# Fitting a nanobody to a Stenotrophomonas SMI1/KNR4 protein

The target is an SMI1/KNR4 family protein from Stenotrophomonas, possibly a single domain of it.

Target sequence: MTHDEWNELLREINRACLASIPHDSDPSPFGFGLSQLVDRYPEHPISALATDAMARKAEWLGLPPATPAQIERAEHRLGIQLPAEYRRFLEVSNGFLLPGRAITSYLPIELVQPLGVNYPDVAAFWKKMLDGLENEVPDLLEGRLENTLQISGPPNDRWDFILLDDRAGSEGVEPSMFNLGHIGPSDPFGMDAEMRNALAYLQRHA

The binder is a nanobody, which starts as: DVQLQASGGGSVQAGGSLRLSCVASQNVNDFFLIGWYRQVPGSQRERVALIRNSRIFYAGSVEGRFTISRDNAKNSIYLQMNNLKPEDSAVYYCRAVSRGDYWGQGTQVTVSS

The predicted pose of the binder on its target:
């Protein structure tokens, strides 16, 4: 998608999210509002952003666009090139609060860290489960789960994460985005498809 | 805890058909993996057909003859088995995997020459 198409999509998502959360204390259709995020994760940096949004009565749940320098620094720090549509999203909004899916947020790129750093017990649990299936289901992350990058904020009540698999050791393969939830890892998806699905869900429940 | 109830087994002549059903105690979309295994006495359980998210995987020996499907409204999966052969005789088990690994009790399929 182009920059203008991304901007239009995020504005539509923003309107639908605000309509679903008429007050900052009300849960979203996915069970989480700004005050719930702050109450549950008061020490997490994303909660400072949520607190500021509530104090300003913000009409925009996105964040200032990432600059080329911010993205370049993050790619060097993380040792990857970001997937194209995720990069385009960041160039319109460097994160998003309550994006209308089963996650609390998309993090500013500066806060992105490996799942194994943030949630080592979650990573270990699913790694053990997936290793037990290695001969029955092809293409199961191959023990990379703890090194996948967590781009979503601290989990909601459903314990969902949006992750990047950098496919370590795979030449010319772009990093893949996927969800890890209570049911396990999803098939890979693009950031644009994920956000269109989020909008469609919000519009059905508005 | 998840409960799985398999049914629909029986005896048929070679070339015949059967449809197996497995009813789960929860929505069948709430599993990372759900599907069918089979076991002949004295052997290990072997994969027959699995649904992982949006993808379906069949054992080579059953591809083209068996079809797995699901019905979310009934919390069920099915295995349509066509052109059955004596080597398809086994106890068939449904399995579901999420944060746990769950097995049904199984249903006997017997195919006569």
């Amino acid at each position: 998608m182009t920059h203008d198409e991304w901007n239009e999509l995020l504005r539509e998502i923003n309107r639908a999210c605000l309509a679903s959360i008429p007050h900052d204390s009300d849960p979203s259709p996915f069970g989480f509002g700004l005050s719930q995020l702050v109450d549950r994760y008061p020490e997490h940096p994303i909660s400072a952003l949520a607190t500021d949004a509530m104090a300003r009565k913000a009409e925009w749940l996105g964040l200032p666009p990432a600059t080329p320098a911010q993205i370049e620094r993050a790619e060097h720090r993380l040792g990857i090139q970001l997937p194209a549509e995720y990069r385009r999203f960041l160039e319109v909004s460097n994160g998003f609060l309550l994006p209308g899916r089963a996650i609390t947020s998309y993090l500013p790129i500066e806060l992105v860290q490996p799942l194994g750093v943030n949630y080592p017990d979650v990573a270990a649990f699913w790694k053990k489960m997936l290793d037990g299936l290695e001969n029955e289901v092809p293409d199961l992350l191959e023990g990379r789960l703890e090194n996948t990058l967590q781009i979503s904020g601290p989990p909601n009540d459903r314990w969902d994460f949006i992750l990047l698999d950098d496919r370590a050791g795979s030449e010319g393969v772009e990093p893949s985005m996927f969800n890890l939830g209570h049911i396990g890892p999803s098939d890979p998806f693009g950031m644009d498809a994920e956000m269109r699905n989020a909008l469609a869900y919000l519009q059905r429940h508005a | 805890d998840v409960q799985l109830q398999a049914s629909g087994g029986g005896s048929v002549q070679a070339g015949g058909s059967l449809r197996l059903s497995c009813v789960a105690s929860q929505n069948v979309n709430d599993f990372f993996l759900i599907g069918w295994y089979r076991q002949v006495p004295g052997s290990q359980r072997e994969r027959v057909a699995l649904i992982r998210n949006s993808r379906i995987f069949y054992a080579g020996s059953v591809e083209g003859r068996f079809t797995i499907s699901r019905d979310n409204a009934k919390n069920s999966i099915y295995l349509q088995m066509n052109n059955l052969k004596p080597e398809d005789s086994a106890v068939y088990y449904c399995r579901a995997v999420s944060r746990g690994d769950y097995w049904g009790q199984g249903t006997q399929v017997t195919v006569s020459s």

Numbering is sequential along each chain, not an antibody scheme. The site combines a largely hydrophobic helical stretch, F125 to E136, with two loops, V137 to L140 and H182 to D187. Target residues named here run from 125 upward, and lower numbers belong to the binder.

All structures and binding outcomes below come from computation, not measurement. Each candidate is made from, and compared with, the incumbent, the best design so far.

## Candidate 1

What does N53H+R99G do to the starting design?

It is predicted to leave the complex about as stable, so the incumbent stays. In CDR2, H53 keeps asparagine's hydrogen bond to the target's P185 backbone and adds packing against I183 and D187. In CDR3, glycine gives up arginine's packing on F125 and W126. A gain may be offsetting a loss.

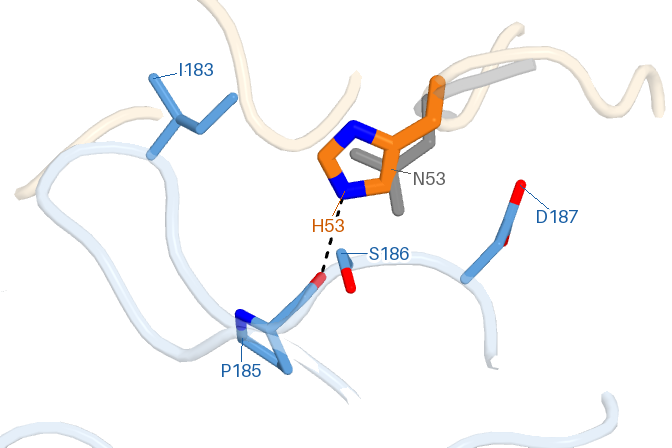
N53H beside target I183, P185, S186 and D187, with the old side chain gray, the new one orange and target residues blue. These views use one predicted model apiece and draw its polar contacts as dashes; the description keeps to bonds found in a majority of the models.

## Candidate 2

How does R52A+R95Y+G100R compare?

This trio is predicted to destabilize the complex and is dropped. No reliable pose emerges, so only the old contacts offer clues. R52 lay against target V137 and L140, which alanine may not reach, and R95 formed a salt bridge with E136, which tyrosine cannot. Meanwhile, a bulky arginine replaces a glycine near M129.

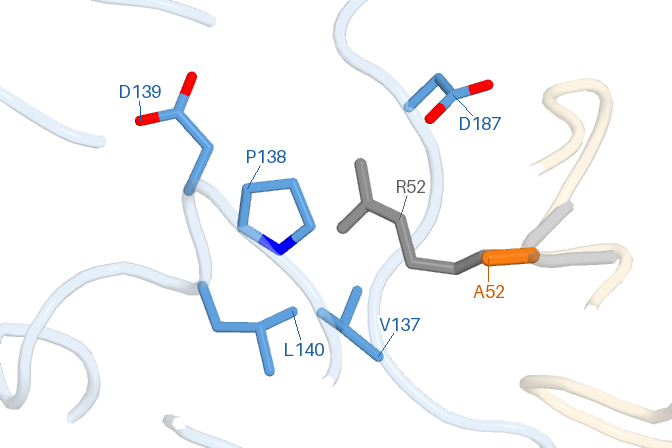
R52A laid onto the incumbent's pose, near target V137, L140 and D187.

## Candidate 3

What follows from F31R+R95K?

A large destabilization is predicted, with no dependable pose, and the incumbent stands. F31, in CDR1, only grazed target I183. Lysine keeps the charge at 95 but lacks arginine's reach and branched hydrogen-bonding head, which E136 may require. Either replacement could be responsible.

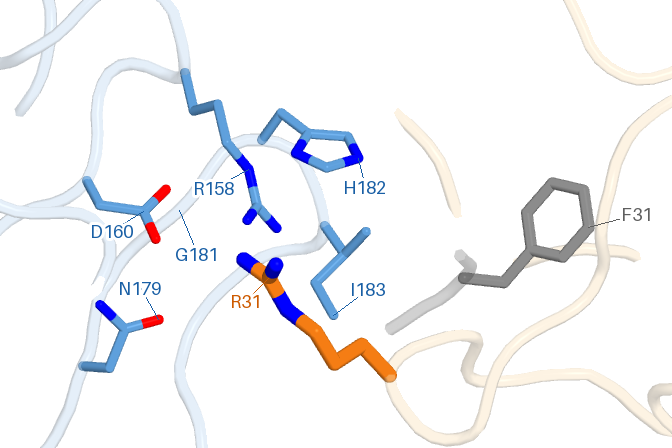
F31R laid onto the incumbent's pose, near target R158, D160, H182 and I183.

## Candidate 4

What is the effect of R55D+R99M?

The pair is predicted to stabilize the complex and becomes the incumbent. M99 retains the packing on target F125 and W126, extends it to H182, and gains a backbone-to-backbone hydrogen bond with H182. A flexible, uncharged chain plausibly suits this aromatic patch. D55 puts negative charge close to D187, making it the less likely contributor, though neither replacement is tested alone.

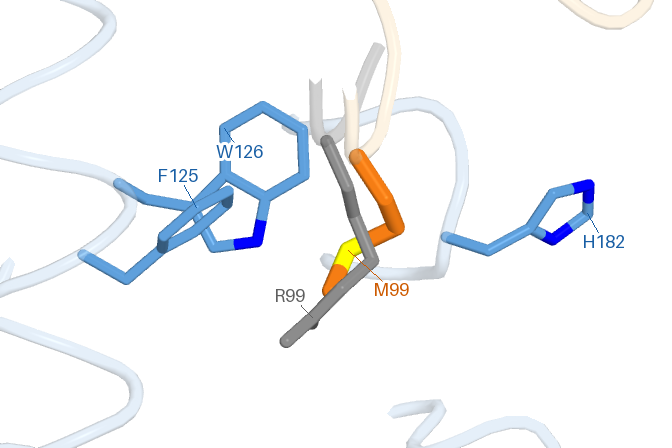
R99M among target F125, W126 and H182.

## Candidate 5

Where does N53S+S98T leave the complex?

The model predicts destabilization, so neither replacement is kept. T98 gains a hydrogen bond to the target's H182 backbone. The shorter S53 bonds to D187 but loses the P185 backbone bond and the packing on S186 and D187. Nearby, R52 trades its contacts with P138 and L140 for a salt bridge to D187. The new polar contacts apparently fail to repay those lost.

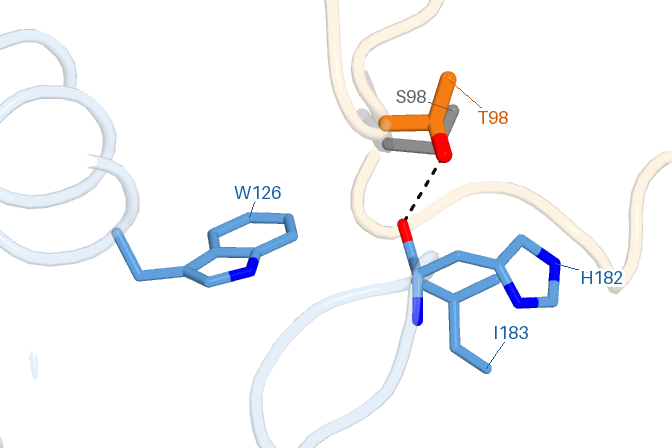
S98T near target W126, H182 and I183.

## Candidate 6

How does L50T+V97D fare?

It is predicted to destabilize the complex severely, yields no trustworthy pose, and is discarded. L50 in CDR2 rested on target V137, and V97 in CDR3 on M129. Both hydrophobic side chains become polar, and burying aspartate's charge against methionine would probably be especially costly.

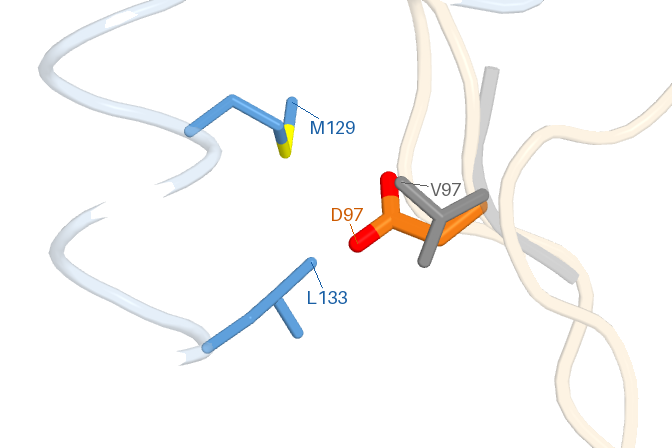
V97D laid onto the incumbent's pose, beside target M129 and L133.

## Candidate 7

What happens with D30N+I34L in CDR1?

Stabilization is predicted, and this candidate takes over as incumbent. The direct contacts explain little: residue 30 only brushes target I183 before and after, and residue 34 has no consistent contact. Binder F32 does gain packing on I183, so the replacements may act by adjusting the loop.

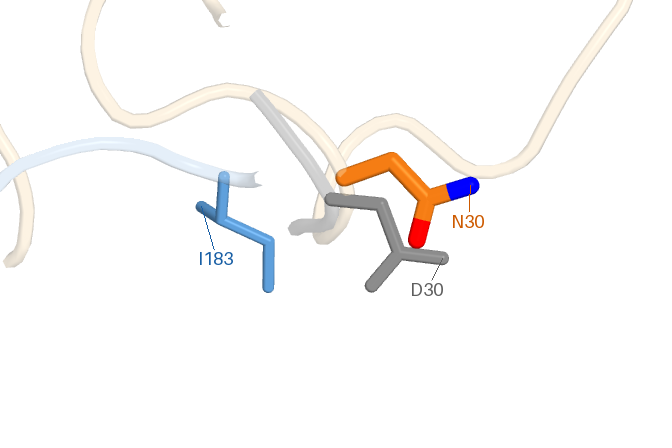
D30N near target I183.

## Candidate 8

What comes of N29S+R52E+M99Q?

The complex is predicted to be strongly destabilized, with no credible pose, so the incumbent remains. N29 had only marginal contact with target I183. R52 packed on V137, and reversing its charge places a second acid alongside the binder's D55, near the target's D187. Glutamine also brings polarity to methionine's aromatic patch. This candidate cannot separate those effects.

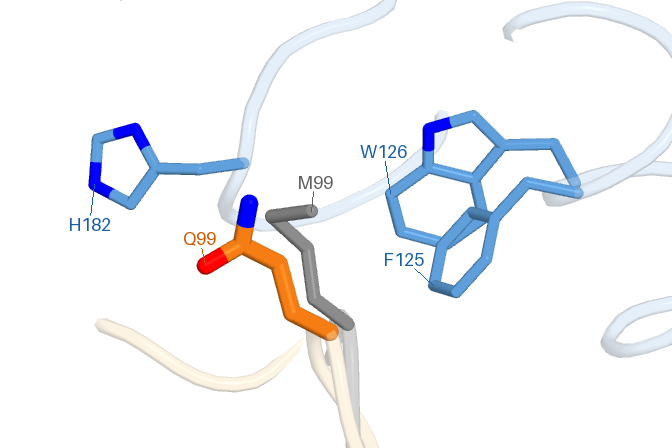
M99Q laid onto the incumbent's pose, among target F125, W126 and H182.

## Candidate 9

How does CDR3 respond to V97I+D101N?

A steep destabilization of the complex is predicted, and the pair is set aside. Isoleucine packs on target L133 where valine packed on M129, and N101 loses aspartate's faint touch on M129. The extra carbon may shift the loop, or the lost charge may matter to its shape.

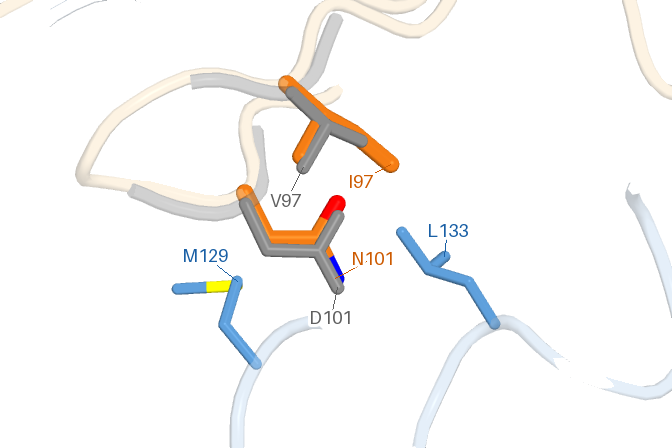
V97I+D101N near target M129 and L133.

## Candidate 10

What does D55R+M99Q change?

Predicted stability is essentially unchanged, and the incumbent holds. R55 removes the like charge near target D187 but makes only glancing contact there and at D139. Q99 packs on F125, W126 and H182, as methionine does, and hydrogen-bonds to the H182 backbone. Glutamine therefore seems tolerable here, at least with R55.

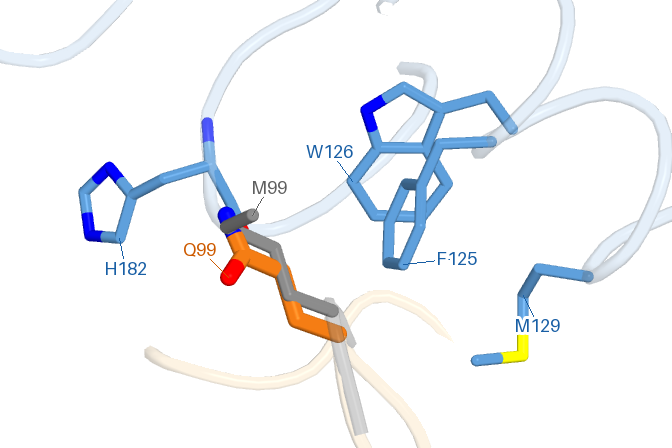
M99Q among target F125, W126, M129 and H182.

## Candidate 11

What is the result of R95Y+M99V?

It is predicted to destabilize the complex greatly, leaves no reliable pose, and is not kept. Tyrosine again removes the salt bridge to target E136, while short, branched valine may not span F125, W126 and H182. Every candidate lacking R95 has lost its pose, which suggests that this arginine matters, although each carries other replacements.

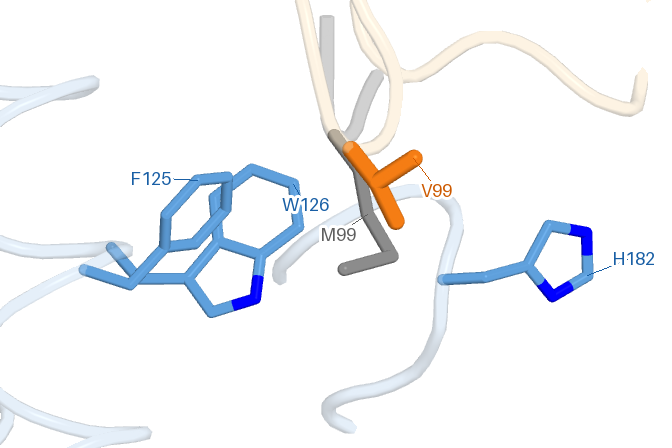
M99V laid onto the incumbent's pose, near target F125, W126 and H182.

## Candidate 12

How does N29S+R52E+D55R perform?

The combination is predicted to stabilize the complex and is the new incumbent. S29 still just skims target I183. E52 packs on V137 and L140 despite lying near D187, and R55 now hydrogen-bonds to the backbone of P138 and D139. Binder F32, L50 and F57 gain packing on L140, E136 and V137 respectively, while L33 leaves V137.

Candidate 8 also had S29 and E52, but with D55 and Q99. Since Q99 was tolerated in candidate 10, the likeliest reading is that E52 needs arginine at 55 in place of another acid.

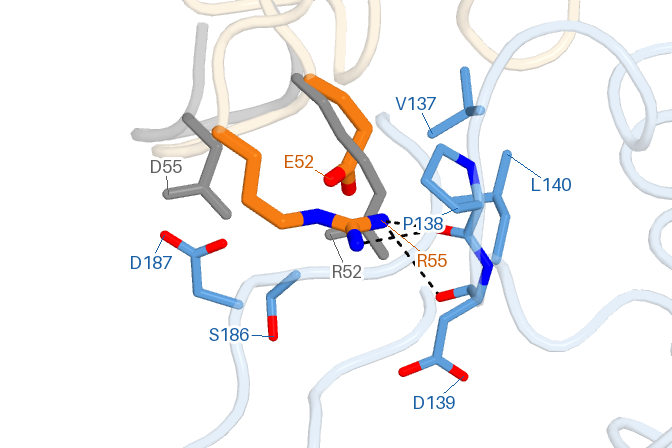
R52E+D55R beside target V137, P138, D139, L140 and D187.

## Candidate 13

What does F32Y+R55K bring?

The prediction is a sharply destabilized complex, so the incumbent is retained. Y32 gains a backbone-to-backbone hydrogen bond with target I183 but loses packing on L140 and G184, and E52 also leaves L140. K55 exchanges arginine's backbone bonds for a salt bridge with D139. Tyrosine's hydroxyl may fit this hydrophobic spot poorly, though lysine could share the blame.

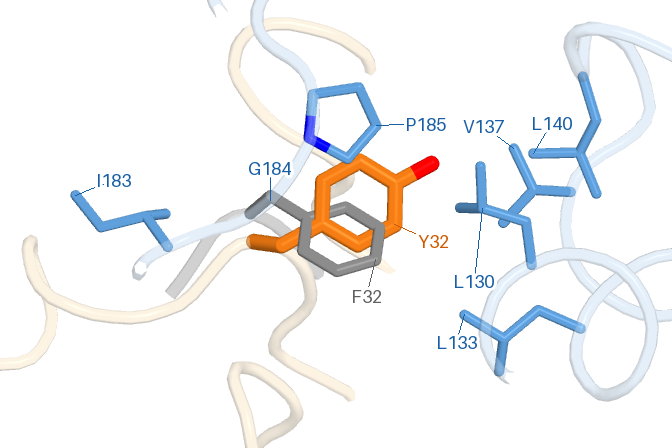
F32Y among target L130, L133, L140, I183 and P185.

## Candidate 14

What about F32Y+M99L?

This pair is also predicted to destabilize the complex heavily and is rejected. L99 preserves the packing on target F125, W126 and H182 but loses the H182 backbone bond. Y32 keeps L140 this time and trades packing on I183 for a backbone bond, while E52 again loses L140. Tyrosine, shared with candidate 13, is the natural suspect without being isolated.

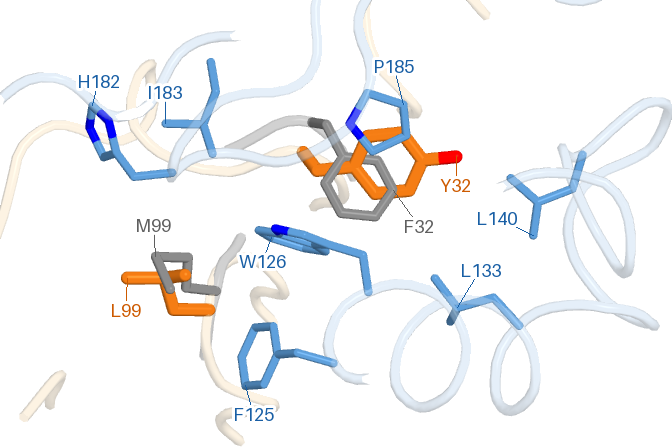
F32Y+M99L near target F125, W126, L133, L140, H182 and I183.

## Candidate 15

How does S54D+F57V affect the complex?

A major destabilization is predicted, leaving the incumbent in place. D54 keeps its backbone bond to target D187 but replaces serine's side-chain bond with a like charge. The smaller V57 touches P138 but no longer V137. Binder F32 gains a backbone bond to I183 and loses L140. Repulsion and reduced packing probably both contribute.

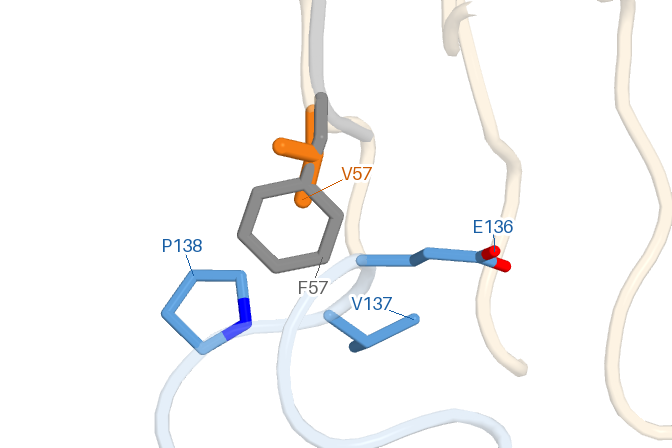
F57V beside target E136, V137 and P138.

## What the target asks of a binder

The best design is candidate 12, carrying N29S+D30N+I34L+R52E+R99M, with position 55 back at its original arginine. It is predicted to stabilize the complex greatly relative to the start, and its interface is modelled with confidence.

Final sequence: DVQLQASGGGSVQAGGSLRLSCVASQNVSNFFLLGWYRQVPGSQRERVALIENSRIFYAGSVEGRFTISRDNAKNSIYLQMNNLKPEDSAVYYCRAVSMGDYWGQGTQVTVSS

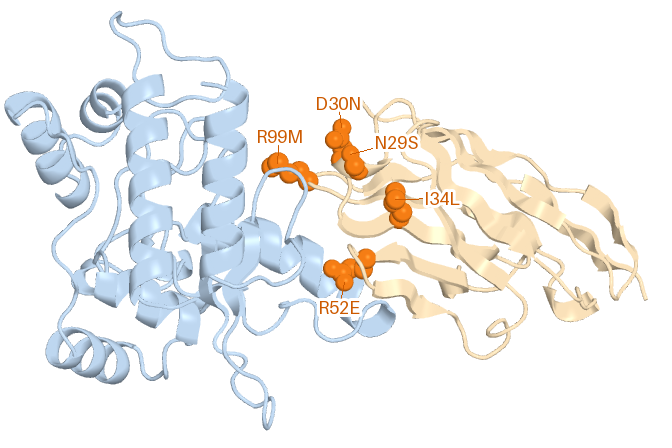
The final complex, with the target pale blue, the binder pale orange and side chains that differ from the start as orange spheres.

The predictions favor a hydrophobic center, with binder F32 against target L130, L133, L140 and I183 to P185, V97 on M129, and F57 over V137 and P138. Position 99 suits a long, unbranched, neutral side chain, methionine or possibly glutamine, across F125, W126 and H182.

Around that center, they favor specific polar partners. Target E136 takes a salt bridge from R95 and hydrogen bonds from framework Y37 and R47, the latter to its backbone. N53 bonds to the P185 backbone, and the small, neutral S54 to D187. E52 appears to work when R55 is present to grip the backbone at P138 and D139.

Because replacements always come in groups, the warnings are inferences. The predictions argue against replacing R95, adding a hydroxyl at 32, putting charge or extra bulk at 97, shrinking 57, and crowding acids at 52, 54 and 55 near the target's D187.